Mutating an antibody Fv against a putative Erwinia T6SS immunity lipoprotein

The target is a putative T6SS immunity periplasmic lipoprotein from Erwinia: MKKSLFLFMVMMLLSGCGLQDYPVFRYQGEVFVPDDNLVCIKSASNDMLTFYTISSTEDDHKTDLAVGRDIKKQYPDTCIRLVLTPGVEYTMLYILNGVKYRVVFDSNGTINRSP

The starting Fv, with heavy chain (HC) and light chain (LC) each numbered sequentially: VH: EVQLQESGPSLVKPSQTLSLTCSVTGDSITRGYWSWIRKFPGNKLEYMGYINYDGYTFYHPSLKSRISITRDTSKNQHYLQLSSVTTEDTATYYCANRNLVYWGEGTLVTVSA VL: DIVLTQSPATLSVTPGDSVSLSCRASQSIFFELHWYQQKSHESPRLLIKYAKYRASGIPSRFSGSGSGTDFTLSINSVETEDFGMYFCQQSVNDSYTFGGGTKLEIK

Computed backbone of the complex, before any changes:
């Protein structure tokens, strides 16, 4: 019992890595939309963008509409080509200098409060 | 289709508080950022500040002691208050969204004794 | 504050002429430069956003270029409705600033 409780506690601590039940991307991001087919991440010039995903409410965020993995880009070279549909809410998750950001936006570049 | 409209008094006496309302239709002020801009005689434009979706405000440093931007989300309105006005505050006042795509019609406010 | 200097202050042209308006920033603003037209008794109208992207409904005779500190608004074949004031504006920080304007007037 005590060994089983210890394994359960260890499994709970590994599932406590299930602090991943919190949104991993906790920080409020910032984007702008220069055109209805382009969304840009704004940052300090020396900040390094290494990851992004964009999803939308069209399919309840089931698929990624755009993905960048293992990239190395800096503002102003941090724009992503994606056709944005009016009335659709988009979520971008991105990593900038190792910090995980989340931002909700629409085709007009209006930013909503993240849940 | 987003429309903004300024309203408030056109004449204000020195040392009083200028108060303006921006009424927004076609979008919710609980999203994005909502700005105030003024244009002085002589075509000088000055960005005054904004209120965002969280109720956070930014004020231009030159105005920060005198300016207040607030909102009423149930009325879909945001408000400008500028205290201790002088004749130098005579200007046409505009409300707009953050990226300055949608502007109100503007309202001339004259500060005069 | 970032100072935007527009030149010339006034540009006198005949309809059909092509013109260029200059905006120079006191420090790099990358591509975060926007152009507005304001006619008498009207609100400002966004023409070009982010240096080169035409706003919705803006005729193709308007174009923008530049980056860093030097920006240009070009009007190919000026039409009579184009006369008025033109302003540039930067958005690189929350303290947005405007240029002093260029008046486009009939010669």
């Amino acid at each position: 019992m005590k060994k089983s409780l210890f394994l359960f506690m260890v499994m709970m601590l590994l599932s406590g890595c299930g602090l991943q039940d919190y949104p991993v991307f906790r920080y409020q991001g910032e984007v702008f939309v220069p055109d209805d087919n382009l969304v840009c991440i704004k940052s300090a010039s020396n900040d390094m963008l290494t990851f992004y995903t964009i999803s939308s409410t069209e399919d309840d965020h089931k698929t990624d509409l755009a993905v960048g993995r293992d990239i190395k880009k800096q503002y102003p070279d941090t724009c992503i080509r994606l056709v944005l549909t009016p009335g659709v809410e988009y979520t971008m998750l991105y990593i900038l200098n190792g910090v995980k950001y989340r931002v909700v936006f629409d085709s007009n570049g209006t930013i909503n409060r993240s849940p | 289709e987003v429309q903004l409209q300024e309203s408030g008094p056109s004449l204000v006496k020195p040392s009083q508080t200028l108060s303006l309302t921006c009424s927004v239709t076609g979008d919710s002020i609980t999203r994005g950022y909502w700005s105030w801009i003024r244009k002085f005689p002589g075509n000088k434009l000055e960005y005054m500040g904004y209120i965002n979706y969280d109720g956070y405000t930014f004020y231009h440093p030159s105005l920060k002691s005198r300016i207040s931007i607030t909102r009423d989300t149930s009325k879909n309105q945001h408000y400008l208050q500028l205290s201790s006005v002088t004749t130098e505050d005579t200007a046409t006042y505009y409300c707009a969204n953050r990226n300055l795509v949608y502007w109100g019609e503007g309202t001339l406010v004259t500060v005069s004794a | 504050d970032i100072v935007l200097t527009q030149s010339p202050a006034t540009l006198s042209v005949t309809p059909g002429d092509s013109v260029s308006l200059s905006c120079r920033a006191s420090q790099s603003i990358f591509f975060e430069l926007h152009w507005y037209q304001q006619k008498s008794h009207e609100s400002p109208r966004l023409l070009i956003k982010y240096a080169k992207y035409r706003a919705s409904g803006i005729p193709s005779r308007f174009s923008g270029s530049g980056s860093g500190t030097d920006f240009t608004l070009s009007i190919n074949s000026v039409e009579t409705e184009d006369f008025g004031m033109y302003f540039c504006q930067q958005s690189v920080n929350d303290s947005y600033t405007f240029g002093g304007g260029t008046k486009l007037e009939i010669k």

Every structure and binding effect here is a computed prediction, not a measurement.

The binder bearing HC G32W is predicted to stick to the target far worse than the running best, at this point the starting design. G32, in CDR-H1, makes a backbone-to-backbone hydrogen bond with target I111. Tryptophan rests against target T110 instead and loses that bond, while HC Y53 comes off target I111. The bulky ring probably keeps the backbones apart.

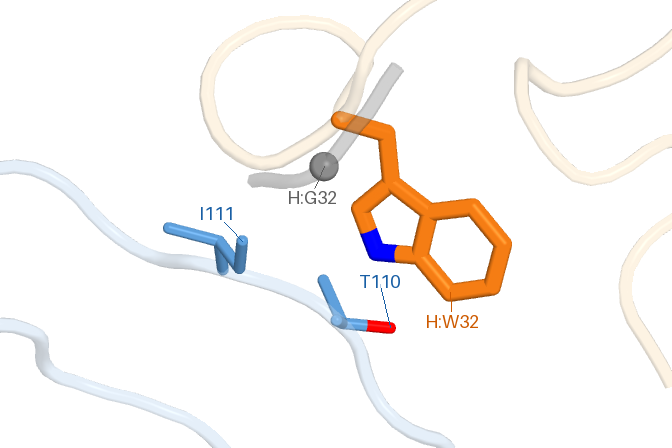
HC G32W near target T110 and I111, with the old side chain gray, the new one orange and target residues blue. Dashes in these pictures mark polar contacts in a single prediction; the discussion ignores those that don't recur across predictions.

Against the running best, HC R31S + HC Y53H is predicted to leave a much poorer binder. R31 lies against target N112, while Y53 in CDR-H2 hydrogen-bonds to target Q28 and covers I111, N112 and R113. The mutant has no reliable docked position. Both replacements are shorter and may not span this patch, but I can't divide the blame.

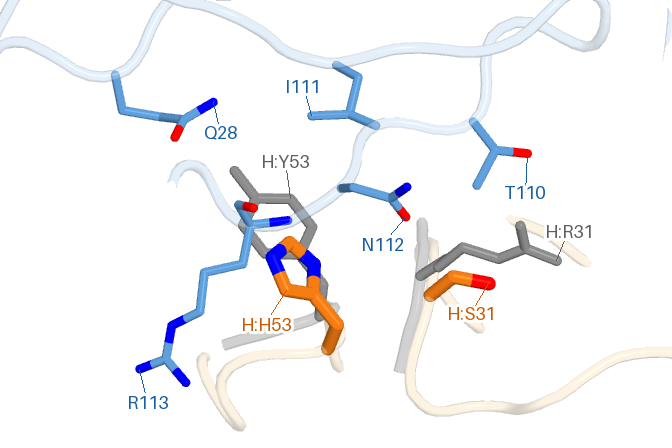
HC R31S + HC Y53H, overlaid on the earlier pose, with target Q28 and T110 through R113.

One would expect HC Y33T + HC D54S + LC F30I + LC Y53E to bind far more weakly than the running best. HC Y33 has no persistent contact, but HC D54 forms a salt bridge with target R113, LC F30 sits against target Y75 and P76, and LC Y53 against target P34 and D35. No dependable pose emerges. Losing a charge pair, stripping away aromatic surface or putting an acid beside target D35 could each hurt.

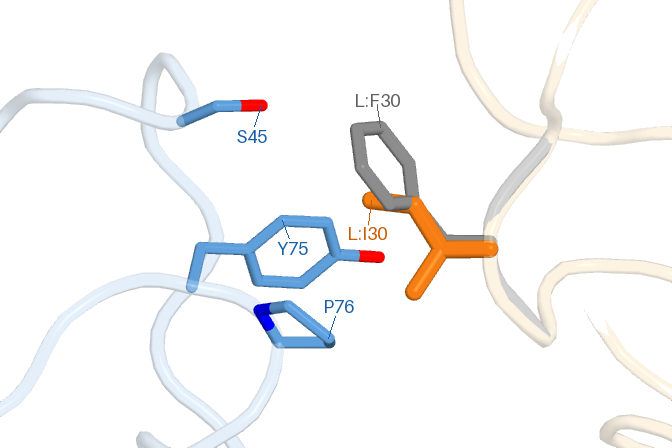
LC F30I, overlaid on the earlier pose, with target S45, Y75 and P76.

The predicted binding outcome for HC D27G + LC F31I, compared with the running best, is a wash. HC 27 makes no lasting contact as either residue. LC F31, in CDR-L1, touches target F32, Y75 and P76; isoleucine keeps F32 and trades the others for P34. Elsewhere, gains such as an HC R31 salt bridge to target E89 come with losses such as LC E32's packing against target K42. Another hydrophobic side chain seems acceptable at LC 31, but we stay with the start.

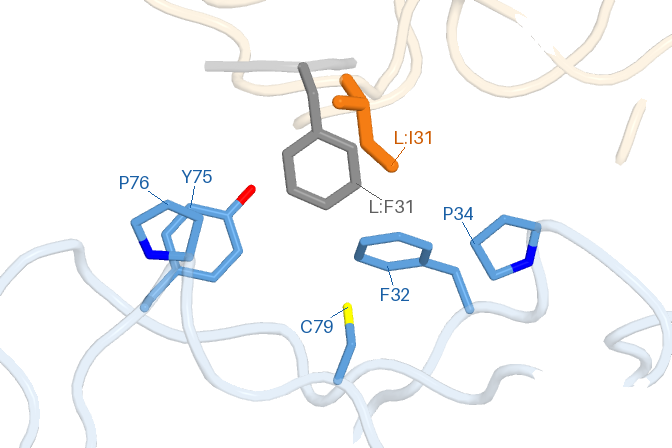
LC F31I with target F32, P34, Y75, P76 and C79.

Flagging HC N99T: in the prediction, probably indistinguishable from the running best. This CDR-H3 asparagine only grazes target N108, and threonine makes no consistent contact. HC D54 also stops leaning on target R113. Apparently little depends on N99 at this stage, and the mutation isn't kept.

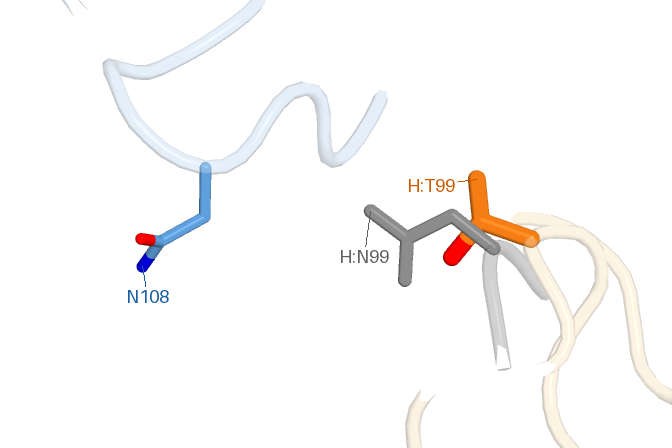
HC N99T next to target N108.

The binder bearing LC Y50E + LC S91E is modelled to hold the target far less well than the running best. Y50 in CDR-L2 lies against target F32 and P34, and S91 in CDR-L3 makes a backbone hydrogen bond to target K42. The pair leaves the docking uncertain. A carboxylate is a poor substitute for a ring on that nonpolar surface, though S91E could contribute too.

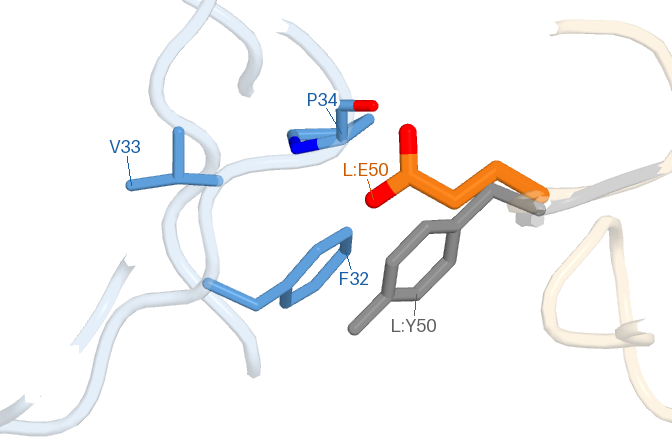
LC Y50E, overlaid on the earlier pose, with target F32, V33 and P34.

Relative to the running best, HC Y53H + LC F31D is predicted to make a much poorer binder. This replaces both the tyrosine spanning target Q28 and I111 through R113 and the phenylalanine against target F32, Y75 and P76, and no convincing complex results. Aspartate would be costly to bury where isoleucine was tolerated, but Y53H may be just as responsible.

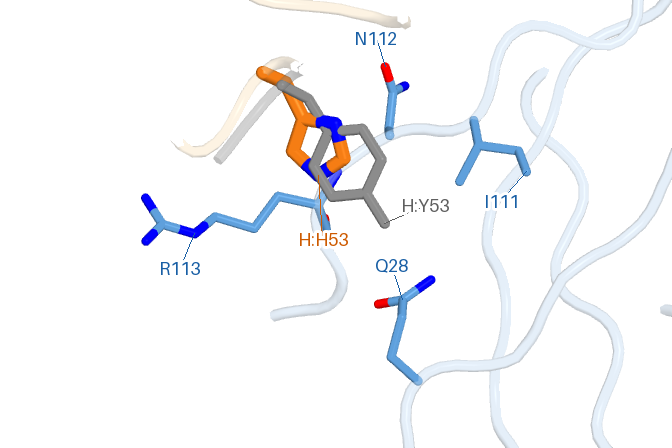
HC Y53H, overlaid on the earlier pose, with target Q28, I111, N112 and R113.

One would expect the HC R98K + LC Y53K variant to bind much more weakly than the running best. HC R98 in CDR-H3 forms a salt bridge with target E30, and LC Y53 rests on target P34 and D35. The mutant can't be placed with confidence. Lysine retains the charge at HC 98, so I suspect the missing LC ring against the proline, though neither mutation is tested alone.

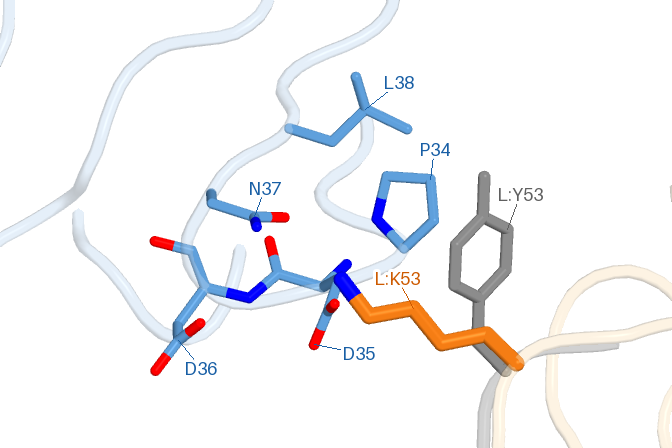
LC Y53K, overlaid on the earlier pose, with target P34 through L38.

The computed binding outcome for HC D54E + HC F58Y + HC R98Q + HC V101P, set against the running best, is a gain. Two salt bridges disappear: E54 leaves target R113 and just brushes Q28, and Q98 lets go of target E30. Positions 58 and 101 have no stable contact before or after. Meanwhile HC Y53 settles against target Q28, and HC N99 meets target G109 and hydrogen-bonds to its backbone. The loops may be seated better, but no single mutation can take the credit. All four go into the running best.

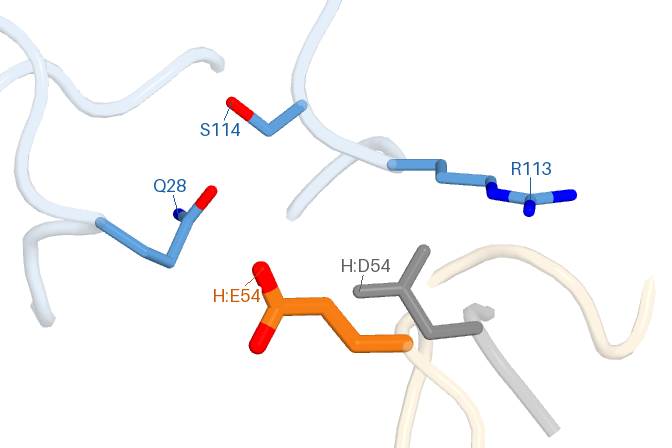
HC D54E with target Q28, R113 and S114.

Flagging LC V92K + LC N93D: predicted to be tighter than the running best. In the current design, V92 in CDR-L3 has only a glancing contact with target K42, and N93 has nothing steady. K92 makes a backbone hydrogen bond to target K42, as valine did in the starting design, and D93 lightly touches the same residue. The loop's position may have improved, perhaps helped by an acid near the target lysine. Both mutations carry forward.

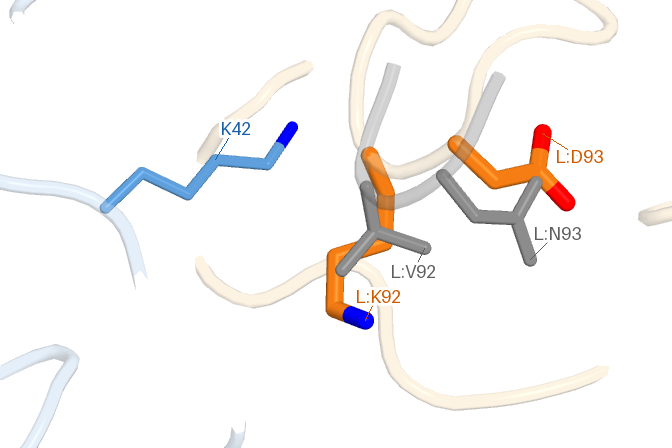
LC V92K + LC N93D beside target K42.

The binder bearing LC Y96R is predicted to stick to the target better than the running best. Neither tyrosine nor arginine at this CDR-L3 position keeps contact with the target. The only addition is LC E32 coming to rest against target F32. The contacts don't really explain the improvement, which may be indirect. This becomes the running best.

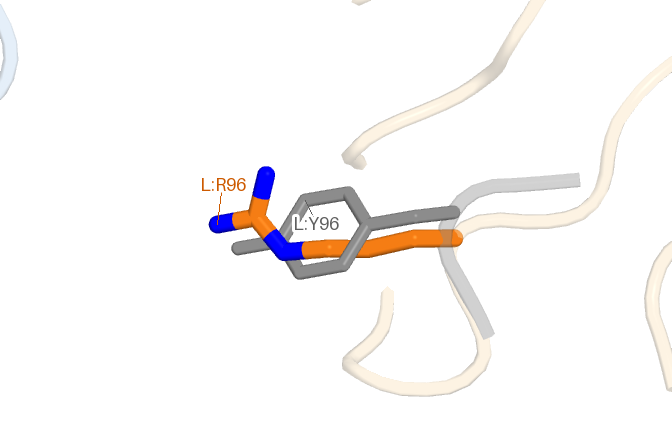
LC Y96R, with no target residue close enough to draw.

Against the running best, LC E32W is predicted to leave a far poorer binder. E32 in CDR-L1 forms a salt bridge with target K42, hydrogen-bonds to target Y75, and lies against target F32 and K42. With tryptophan, there is no trustworthy pose. As a single mutation it is informative: the site seems to need a carboxylate's charge and hydrogen bonding, to lack room for an indole, or both.

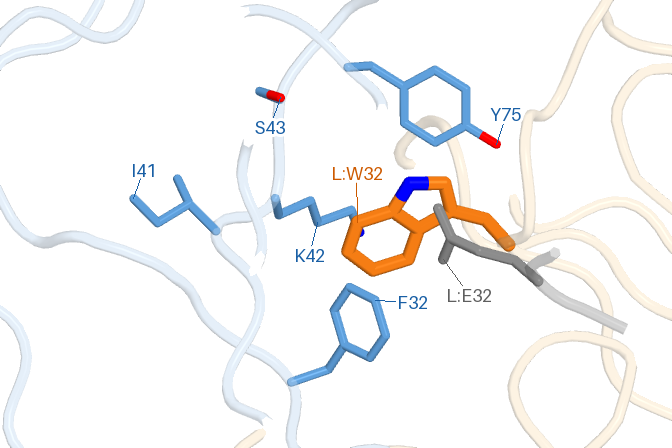
LC E32W with target F32, I41, K42, S43 and Y75.

One would expect HC E54S + LC F30W to bind far more weakly than the running best. E54 by now rests against target R113, a contact serine doesn't maintain. LC F30 touches target Y75 and P76, whereas tryptophan keeps only P76. The binder shifts, and HC Y33 loses target E30 while HC Y53 loses both its hydrogen bond to E30 and its contact with R113. Either the shortened HC side chain or the enlarged LC ring could be unseating it.

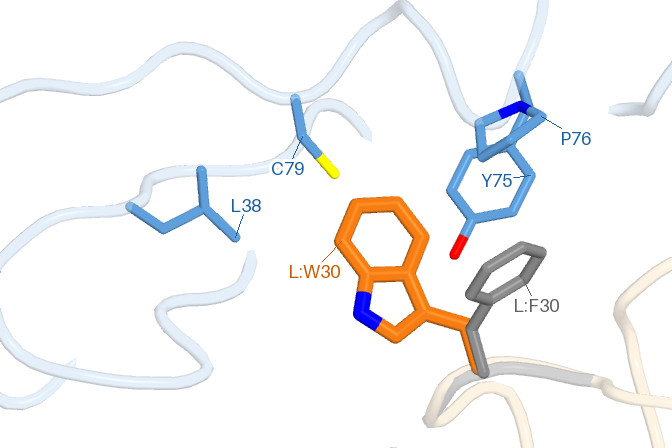
LC F30W, with the old binder overlaid on the new pose, near target L38, Y75, P76 and C79.

The predicted binding outcome for HC R31H, measured against the running best, is a large loss. R31 in CDR-H1 now makes a salt bridge with target D106 and lies along T110 and N112. With histidine, the complex has no well-defined arrangement. Being shorter and mostly neutral, histidine probably can't supply the reach or the charge.

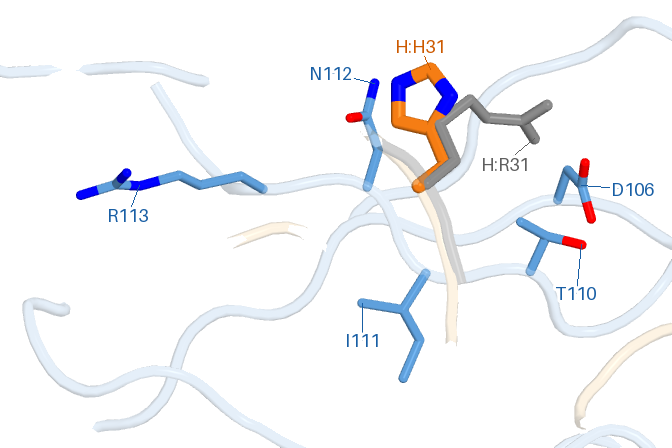
HC R31H, overlaid on the earlier pose, with target D106 and T110 through R113.

Flagging HC R31S + HC Y53I: probably far looser than the running best, going by the prediction. Besides removing the arginine paired with target D106, this replaces a tyrosine that hydrogen-bonds to target E30 and touches Q28, I111 and R113. Docking is again unresolved. Isoleucine has neither the flat face nor the hydroxyl, but losing R31 might be enough on its own.

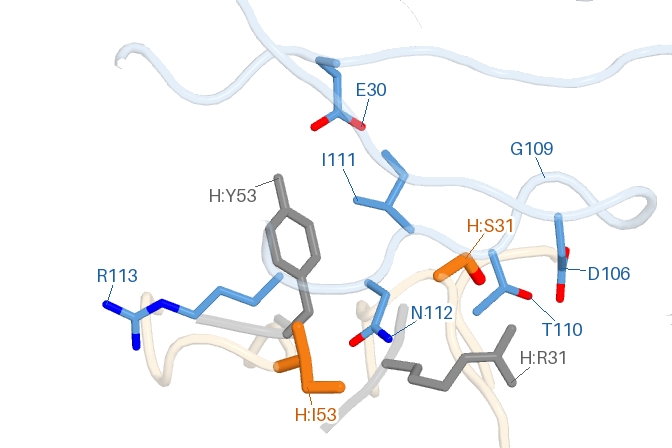
HC R31S + HC Y53I, overlaid on the earlier pose, with target E30, D106 and G109 through R113.

The binder bearing HC R31Q is expected to stick to the target much worse than the running best. Glutamine keeps arginine's contact with target N112 but loses T110 and the salt bridge to D106. Together with the histidine result, this suggests that polarity is insufficient and the position needs a long, positively charged side chain.

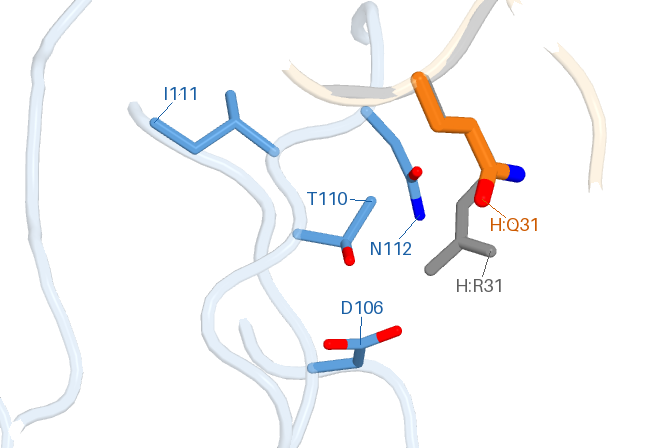
HC R31Q with target D106, T110, I111 and N112.

Compared with the running best, HC G32F + HC N99H is predicted to give a much poorer binder. G32 supplies the backbone hydrogen bond to target I111, and N99 nestles against target G109 and T110. The mutant finds no reliable fit. Phenylalanine likely crowds the backbone pairing much as tryptophan appears to, while histidine's share is unknown.

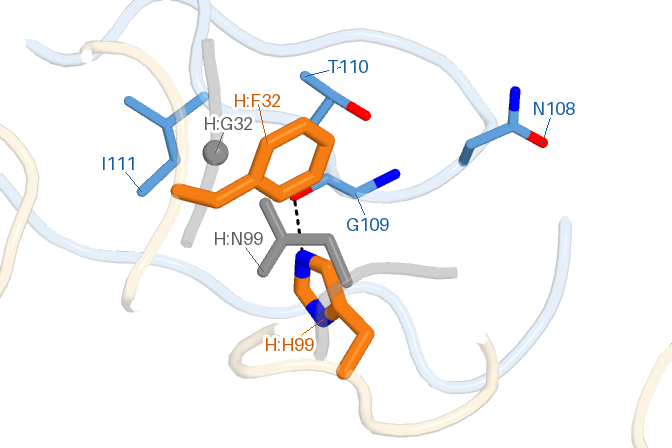
HC G32F + HC N99H with target N108 through I111.

One would expect HC R31Q + HC Y53F + LC F30S + LC E32A to bind far more weakly than the running best. These remove the groups that form salt bridges with target D106 and K42, the hydroxyl that bonds to target E30, and the ring against target Y75 and P76. No credible pose remains. R31Q is already very costly alone, so this says little about the other three.

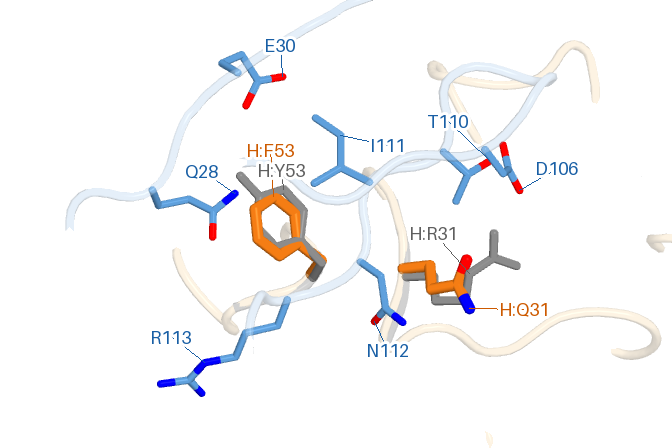
HC R31Q + HC Y53F, overlaid on the earlier pose, with target Q28, E30, D106 and T110 through R113.

The overall best carries HC D54E + HC F58Y + HC R98Q + HC V101P + LC V92K + LC N93D + LC Y96R. It has a confidently modelled interface and is predicted to bind far better than the start.

Its sequence: VH: EVQLQESGPSLVKPSQTLSLTCSVTGDSITRGYWSWIRKFPGNKLEYMGYINYEGYTYYHPSLKSRISITRDTSKNQHYLQLSSVTTEDTATYYCANQNLPYWGEGTLVTVSA VL: DIVLTQSPATLSVTPGDSVSLSCRASQSIFFELHWYQQKSHESPRLLIKYAKYRASGIPSRFSGSGSGTDFTLSINSVETEDFGMYFCQQSKDDSRTFGGGTKLEIK

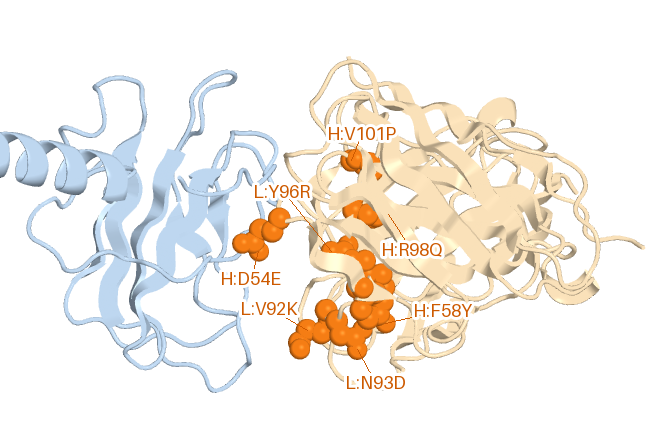
The final complex, with the target pale blue, the binder pale orange and side chains that differ from the start as orange spheres.

On the HC side, the predictions favor arginine at HC 31 to reach target D106 and glycine at HC 32 to pair backbones with target I111. Single mutants support both. They also favor keeping HC Y53 across target Q28, E30, I111 and R113, though it is only ever mutated in combination. HC Y33 on target E30, HC E54 on target R113, and HC N99 and L100 along target N108 through T110 complete this patch.

On the LC side, they favor glutamate at LC 32 for target K42 and Y75, with backbone hydrogen bonds from LC 91 and 92 to K42. The nonpolar surface of target F32, P34, Y75 and P76 seems to want the rings of LC F30, F31, Y50 and Y53, although isoleucine is tolerated at LC 31.

The predictions argue against bulky rings at HC 32 or LC 32, shorter neutral residues at HC 31 and, less certainly, charges in place of the LC aromatics. They don't require every salt bridge, since the one from HC R98 is lost in an improved design. The favored mutations lie at the edge of the interface or away from direct contact, and leave its central residues in place.